Engineer: The target is a nucleotidyltransferase domain-containing protein from Aeromonas, possibly just one domain of it, and the binder is a nanobody.

Target sequence: MHDNTIKIISCRLFGSLARGDNDKYSDMDVLIVIDIESSQHEKIKKLARKMGVSHDADISIYTRRRIFDMFNTGHLFAWHIYLESVPYFKGHEDPWFNCLERPRAYLEAKADTDQFLNILEDSLHALISGSNHIFEAGIAHMALRNIGMIQSYVHSKTPNFSRYSIMHLPSTIAPPISNESYELLLNCRRASKRGSSTLLPNKDTILDILLPLRDWIKKMRVNNEIQN

Starting nanobody: QVQLQESGGGLVQAGGSLRLSCAASGRTSLIFEMGWFRQAPGKEREFVAAVSRSGGSTYYADSVKGRFTISRDNAKNTVFLQMNSLKPEDTAVYYCAGIGNYFARLYDGEYDYWGKGTQVTVSS

Predicted structure:
Amino acid sequence: MHDNTIKIISCRLFGSLARGDNDKYSDMDVLIVIDIESSQHEKIKKLARKMGVSHDADISIYTRRRIFDMFNTGHLFAWHIYLESVPYFKGHEDPWFNCLERPRAYLEAKADTDQFLNILEDSLHALISGSNHIFEAGIAHMALRNIGMIQSYVHSKTPNFSRYSIMHLPSTIAPPISNESYELLLNCRRASKRGSSTLLPNKDTILDILLPLRDWIKKMRVNNEIQN
Amino acid sequence: QVQLQESGGGLVQAGGSLRLSCAASGRTSLIFEMGWFRQAPGKEREFVAAVSRSGGSTYYADSVKGRFTISRDNAKNTVFLQMNSLKPEDTAVYYCAGIGNYFARLYDGEYDYWGKGTQVTVSS
Repeated sequence: MHDNTIKIISCRLFGSLARGDNDKYSDMDVLIVIDIESSQHEKIKKLARKMGVSHDADISIYTRRRIFDMFNTGHLFAWHIYLESVPYFKGHEDPWFNCLERPRAYLEAKADTDQFLNILEDSLHALISGSNHIFEAGIAHMALRNIGMIQSYVHSKTPNFSRYSIMHLPSTIAPPISNESYELLLNCRRASKRGSSTLLPNKDTILDILLPLRDWIKKMRVNNEIQN
Repeated sequence: QVQLQESGGGLVQAGGSLRLSCAASGRTSLIFEMGWFRQAPGKEREFVAAVSRSGGSTYYADSVKGRFTISRDNAKNTVFLQMNSLKPEDTAVYYCAGIGNYFARLYDGEYDYWGKGTQVTVSS
């Protein structure tokens, strides 16, 4: 530890903008890697902004040690940034990141899938018990999105990190949800996080979308248990 | 809607042991990685240890490796920190923390859930 100056050692774009499959609602996902631990995240974000990072960016901050640990444990986020991220600043090299080895195999798929199935099931129970339907639909979307990313790794040599990966799973494991219904859940997620004034579905519509997932959750738990 | 409650802090002589517990309640399915941070007076809060949701992956700060062991009982929604061979330098308020963002880890990201902390004091 030399001084208390925070050093940004990598700045990378990832997600839909890095893939080129973004839409008008896509976040700009930016990874900032710092050299030493710090709780001063707002200061780090200000520094990134002074370097030219967009004020619209959704900034994730990690130390290089944390990135190494994610790579060494095969965390799915390490796979995401390894496969898809690009330097944020056009024409700049990222020698530290370029020297990173391929992540270890992702071994937590069974446990992580079960966790998101629990989240989905809890959201259904909360909705039935009178919780806010827009909020619960948003949580359900988040769970479905993550199951899609995890299962794409399990069932495909090419992991799919898009928010639509759940819709592209093999028919034997895909949820019984239409593209239109999935978009309604996505809109509820956006509204919950941003306070949107967009006209949103009523509770009965959300129930009609989510209740059929009960049997799918049971099927997915069985499928998840037999995966190796 | 998640609450974290630490227990098990106290005063102990150098070379002694303590076991901290952190009980999670509420929408506990929203918590992924859980762990411990500590903060000594006048210092930045620092990472101590973390454990994955499954319990299969554990992580430790270099200063505590070999002395501290983190574990998790998912049936009780509880995380434990067994602290052995305690040193005066381990004196701090210990905070339980949890990650709600699947892509985050406890080291140095934004943490969604925090306990109120428990004091650990190691006397010479």

What is the site like?

Analyst: It is mostly helical, with some strands and loops. The target's L76, F77, F116, I119 and M149 offer nonpolar surface, alongside polar and charged residues such as R66, E108 and Q115. Every structure and binding effect here is computed, not measured. Nanobody numbering is sequential, without an antibody scheme.

Engineer: Each step mutates the incumbent, the best design so far. Does N to S at position 101 improve, impair or maintain binding?

Analyst: It likely maintains it, by prediction. Neither side chain at this CDR3 position keeps steady contact with the target. The starting design stays.

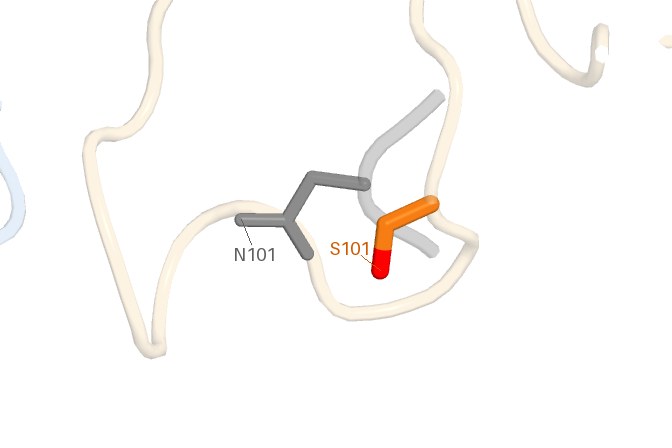
N to S at position 101, with no target residue near enough to draw; close-ups show old side chains gray, new ones orange and target residues blue. Dashes in these pictures mark polar contacts in a single prediction; the text goes by what most predictions agree on, which may be fewer bonds.

Engineer: With S to D at position 29, L to D at 30 and S to I at 54, is the nanobody a weaker or stronger partner?

Analyst: Far weaker, the prediction says, so we discard it. In CDR1, S29 hydrogen-bonds to the target's Q115 and D122, and L30 rests against its I119. In CDR2, S54 hydrogen-bonds to the target's E108. The variant has no reliable placement. Acids beside I119 and D122 could be costly, and isoleucine lacks serine's hydroxyl, but these effects cannot be separated.

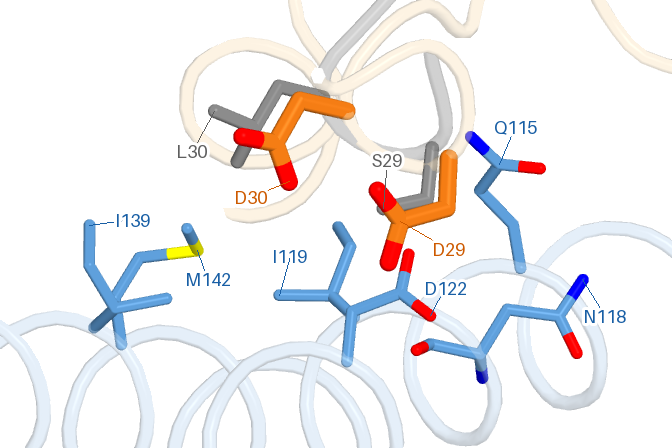
S to D at position 29 and L to D at 30, overlaid on the earlier pose near the target's Q115, I119 and D122.

Engineer: Where does S to I at position 57 with Y to F at 102 land relative to the incumbent?

Analyst: Plainly above it in predicted binding, and both carry forward. I57 gives a previously unengaged CDR2 position contact with the target's T73 and E108. In CDR3, F102 gives up tyrosine's hydrogen bonds to the target's Y106 and D112, still lies against L76, D112 and F116, and adds N146 and I150. The binder's F103 also reaches the target's F161. Broader nonpolar contact may outweigh the lost bonds, though neither mutation is tested alone.

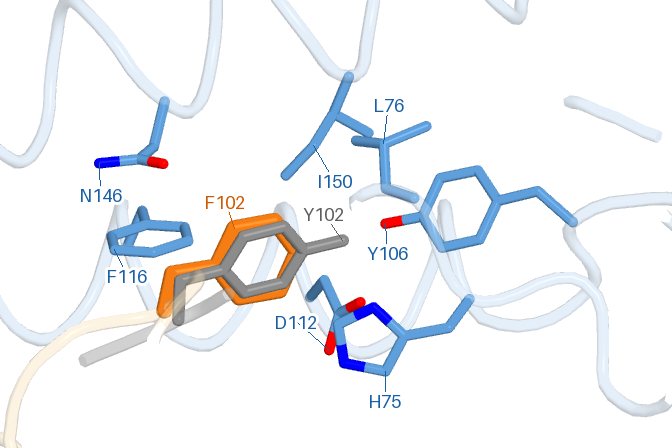
Y to F at position 102, among the target's L76, Y106, D112, F116, N146 and I150.

Engineer: If we swap in G to N at position 56 and R to I at 105, does the binder hold on any differently?

Analyst: Not really; predicted binding is about the same, so neither is kept. Both residues at 56 only graze the target's E108, and I105 leans on its Y62 as R105 does. The binder's Y60 loses a backbone hydrogen bond to the target's R65, at no evident net cost.

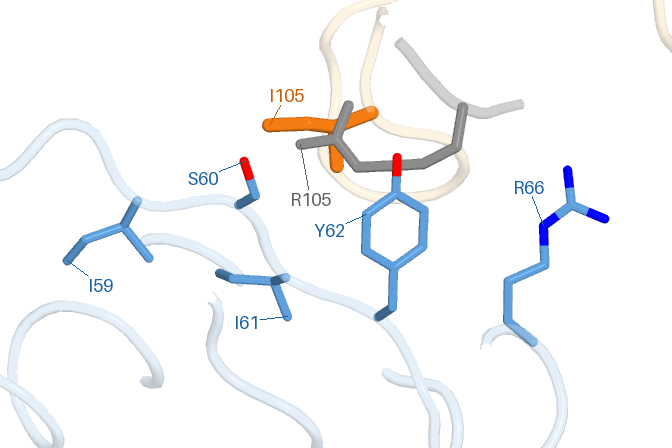
R to I at position 105, near the target's Y62 and R66.

Engineer: Estimate what F to L at position 103 does to binding.

Analyst: It is expected to maintain it, and the incumbent stands. Leucine retains contact with the target's L76, F77 and M149, while losing F161 and a backbone hydrogen bond to Y62. This hydrophobic patch apparently does not require an aromatic ring.

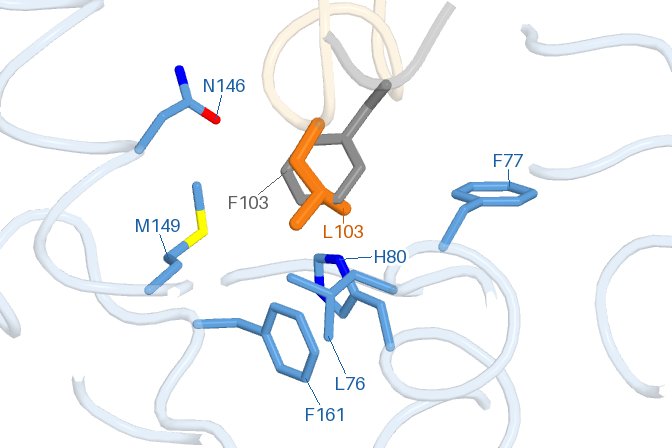
F to L at position 103, beside the target's L76, F77, M149 and F161.

Engineer: Do S to G at position 29 and E to Y at 33 make a weaker or stronger partner?

Analyst: Weaker, it appears from the modelling, so both are dropped. G29 keeps the backbone bond to the target's Q115 but has no hydroxyl for D122. Y33 trades a salt bridge with the target's R66 for a glancing touch on H75. The binder's E44 also loses the target's Q40, and its I57 loses T73. Either mutation could be responsible.

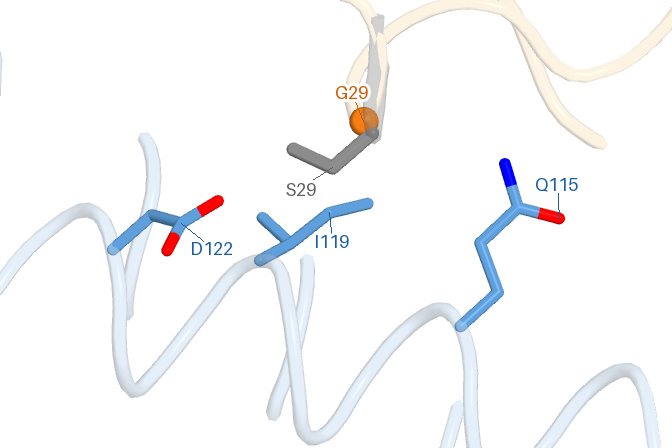
S to G at position 29, near the target's Q115, I119 and D122.

Engineer: Where do we land with I to S at position 57, A to N at 104 and D to N at 108?

Analyst: Below the incumbent in predicted binding, so none is kept. S57 loses the target's T73 and hardly reaches E108. N104, like alanine, only brushes the target's Y62. N108 loses a backbone hydrogen bond to the target's H41, although the binder's Y107 now meets that histidine. The decline fits a useful role for I57 without isolating it.

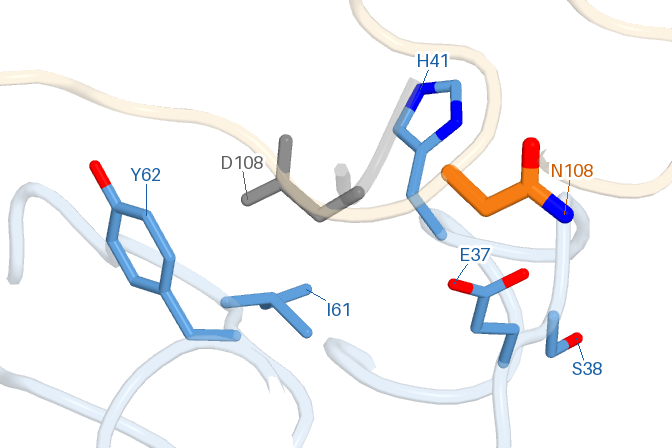
D to N at position 108, near the target's E37, S38 and H41.

Engineer: Does swapping in R to M at position 53 and L to G at 106 change the hold?

Analyst: Yes, it is predicted to hold on better, and this becomes the incumbent. In CDR2, M53 stays against the target's Q115 without arginine's hydrogen bond. G106 just skims the target's Y62, where leucine has no steady contact, and the binder's R105 gains a salt bridge to the target's D58. Glycine may let CDR3 settle differently, but the credit belongs to the pair.

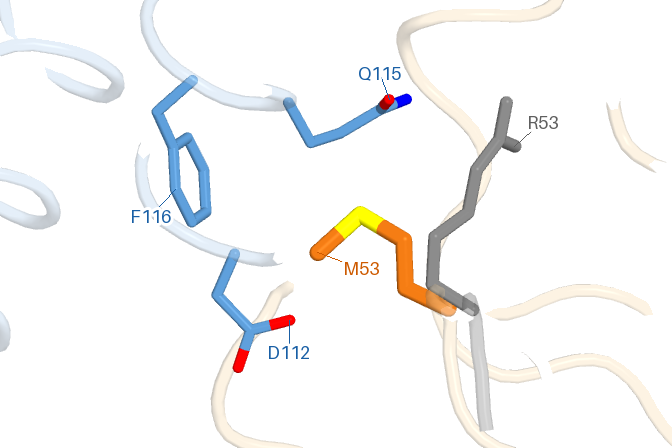
R to M at position 53, beside the target's D112, Q115 and F116.

Engineer: Does R to S at position 105 improve, impair or maintain binding?

Analyst: It likely improves predicted binding, and it carries forward. Serine forfeits the salt bridge to the target's D58, keeps the backbone bond to Y62 and nestles against M70 and H75. The binder's framework F47 gains the target's E37 and R66, while its Y107 leaves R66 and bonds to the backbone of S38. A smaller residue seems to allow a fit worth more than the salt bridge.

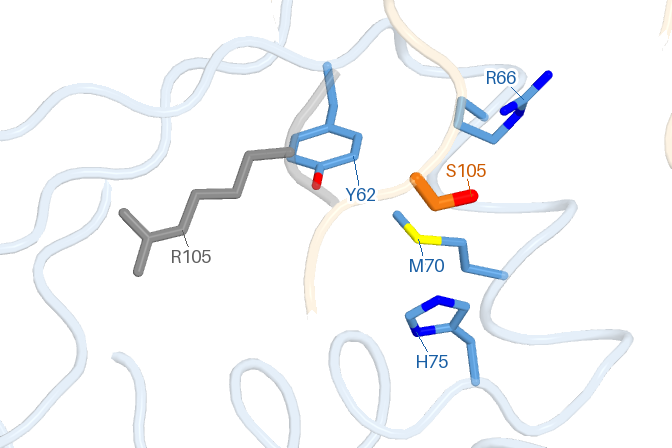
R to S at position 105, with the old binder overlaid on the new pose, near the target's Y62, R66, M70 and H75.

Engineer: Is a variant with S to R at position 105, G to A at 106 and D to N at 108 weaker or stronger?

Analyst: Weaker, as computed, so we set it aside. R105 forms salt bridges with the target's D27, D29 and D58 but gives up Y62, M70 and H75. A106 has no steady contact, and N108 loses the hydrogen bond to the target's H41. The binder's F47 also loses its bond to the target's E37. Added salt bridges evidently do not compensate, though no single mutation can be blamed.

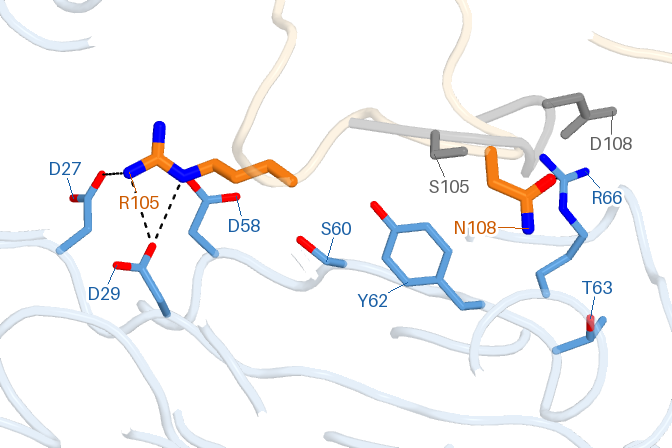
S to R at position 105 and D to N at 108, with the old binder overlaid on the new pose, near the target's D27, D29, D58 and Y62.

Engineer: Where does I to K at position 99 land?

Analyst: On par in the prediction, so the incumbent stays. Isoleucine at this CDR3 position has no steady contact, whereas lysine brings a positive charge near the target's positive R66. The pose shifts, separating the binder's S29, F47 and F102 from the target's Q115, R66 and L76 respectively. The contacts do not explain why this costs so little.

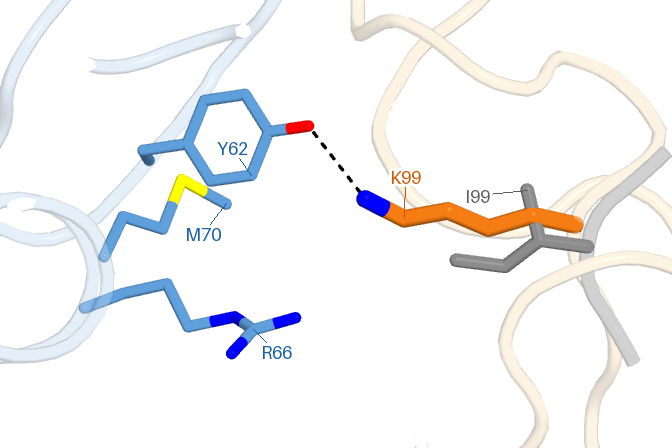
I to K at position 99, near the target's Y62, R66 and M70.

Engineer: If we swap in S to G at position 105, is the hold any different?

Analyst: Not really; it is modelled as much the same, and serine stays. Glycine loses the target's M70 and H75 but makes backbone hydrogen bonds to both Y62 and R66. Small size and backbone bonding may matter more here than serine's hydroxyl.

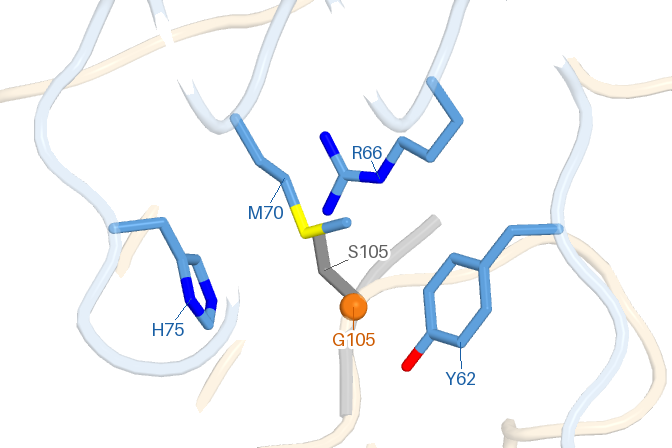
S to G at position 105, among the target's Y62, R66, M70 and H75.

Engineer: Estimate the effect of I to K at position 99, G to A at 100 and F to L at 103 together.

Analyst: They are predicted to improve binding, and all three carry forward. K99 again sits near the target's R66, and A100, like glycine, has no steady contact. L103 keeps the target's L76, M149 and F161 but loses F77 and H80. The binder's G56 gains a backbone bond to the target's E108, while its S105 loses M70 and H75. The contacts offer no clear explanation. K99 and L103 are each neutral in earlier steps, so alanine might steady the loop, or the mutations might cooperate.

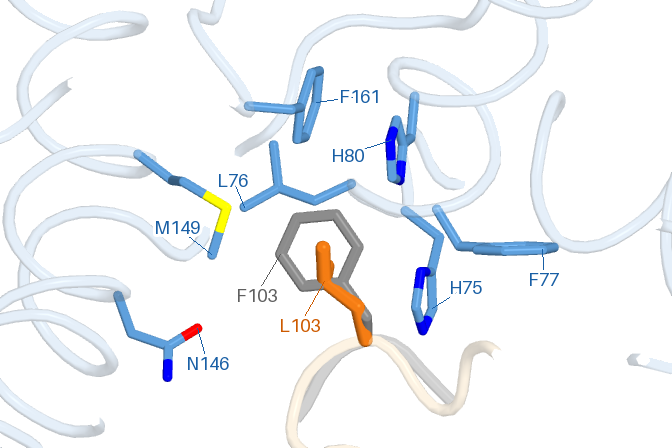
F to L at position 103, near the target's L76, F77, H80, M149 and F161.

Engineer: Do L to Y at position 30 and L to T at 103 make a weaker or stronger partner?

Analyst: Much weaker, by prediction, so neither is kept. Y30 meets the target's I119 and I139 just as leucine does. T103 retains only the target's M149, losing L76 and F161, and the binder's E44 loses hydrogen bonds to the target's S38 and S39. Short, polar threonine probably underfills the hydrophobic patch, though tyrosine may contribute to the decline.

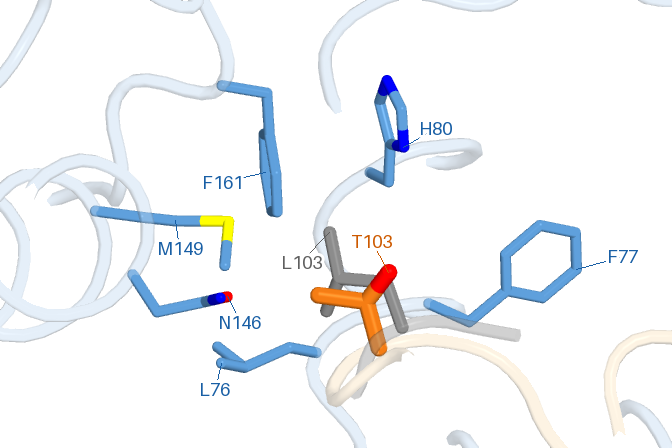
L to T at position 103, beside the target's L76, M149 and F161.

Engineer: Which design is best overall?

Analyst: The one carrying M53, I57, K99, A100, F102, L103, S105 and G106. Its predicted binding is far better than the starting design's, and its interface is modelled with confidence.

Final nanobody: QVQLQESGGGLVQAGGSLRLSCAASGRTSLIFEMGWFRQAPGKEREFVAAVSMSGGITYYADSVKGRFTISRDNAKNTVFLQMNSLKPEDTAVYYCAGKANFLASGYDGEYDYWGKGTQVTVSS

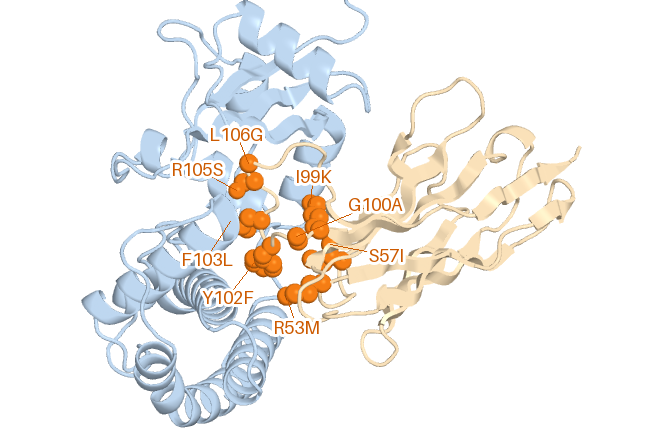
The final complex, with the target pale blue, the binder pale orange and side chains that differ from the start as orange spheres.

Engineer: So what does this target want from a binder?

Analyst: The predictions favor a hydrophobic CDR3 core: phenylalanine at 102 against the target's L76, F116 and I150, and leucine or phenylalanine at 103 against its M149 and F161. They favor serine or glycine at 105, with backbone bonding to the target's Y62. Glycine at 106 and CDR2's I57 and M53 are also favored, though only as parts of combined mutations.

Around that core, the binder's L30 and F32 cover the target's I119, S29 bonds to its Q115, and S52 and S54 bond to its E108. The binder's R27, E33 and D62 pair with the target's E136, R66 and R65 respectively.

The predictions argue against restoring arginine at 105 for its salt bridges. Acids at 29 and 30, loss of E33, asparagine at 108 and threonine at 103 are also best avoided, with the caution that each appears only alongside other mutations.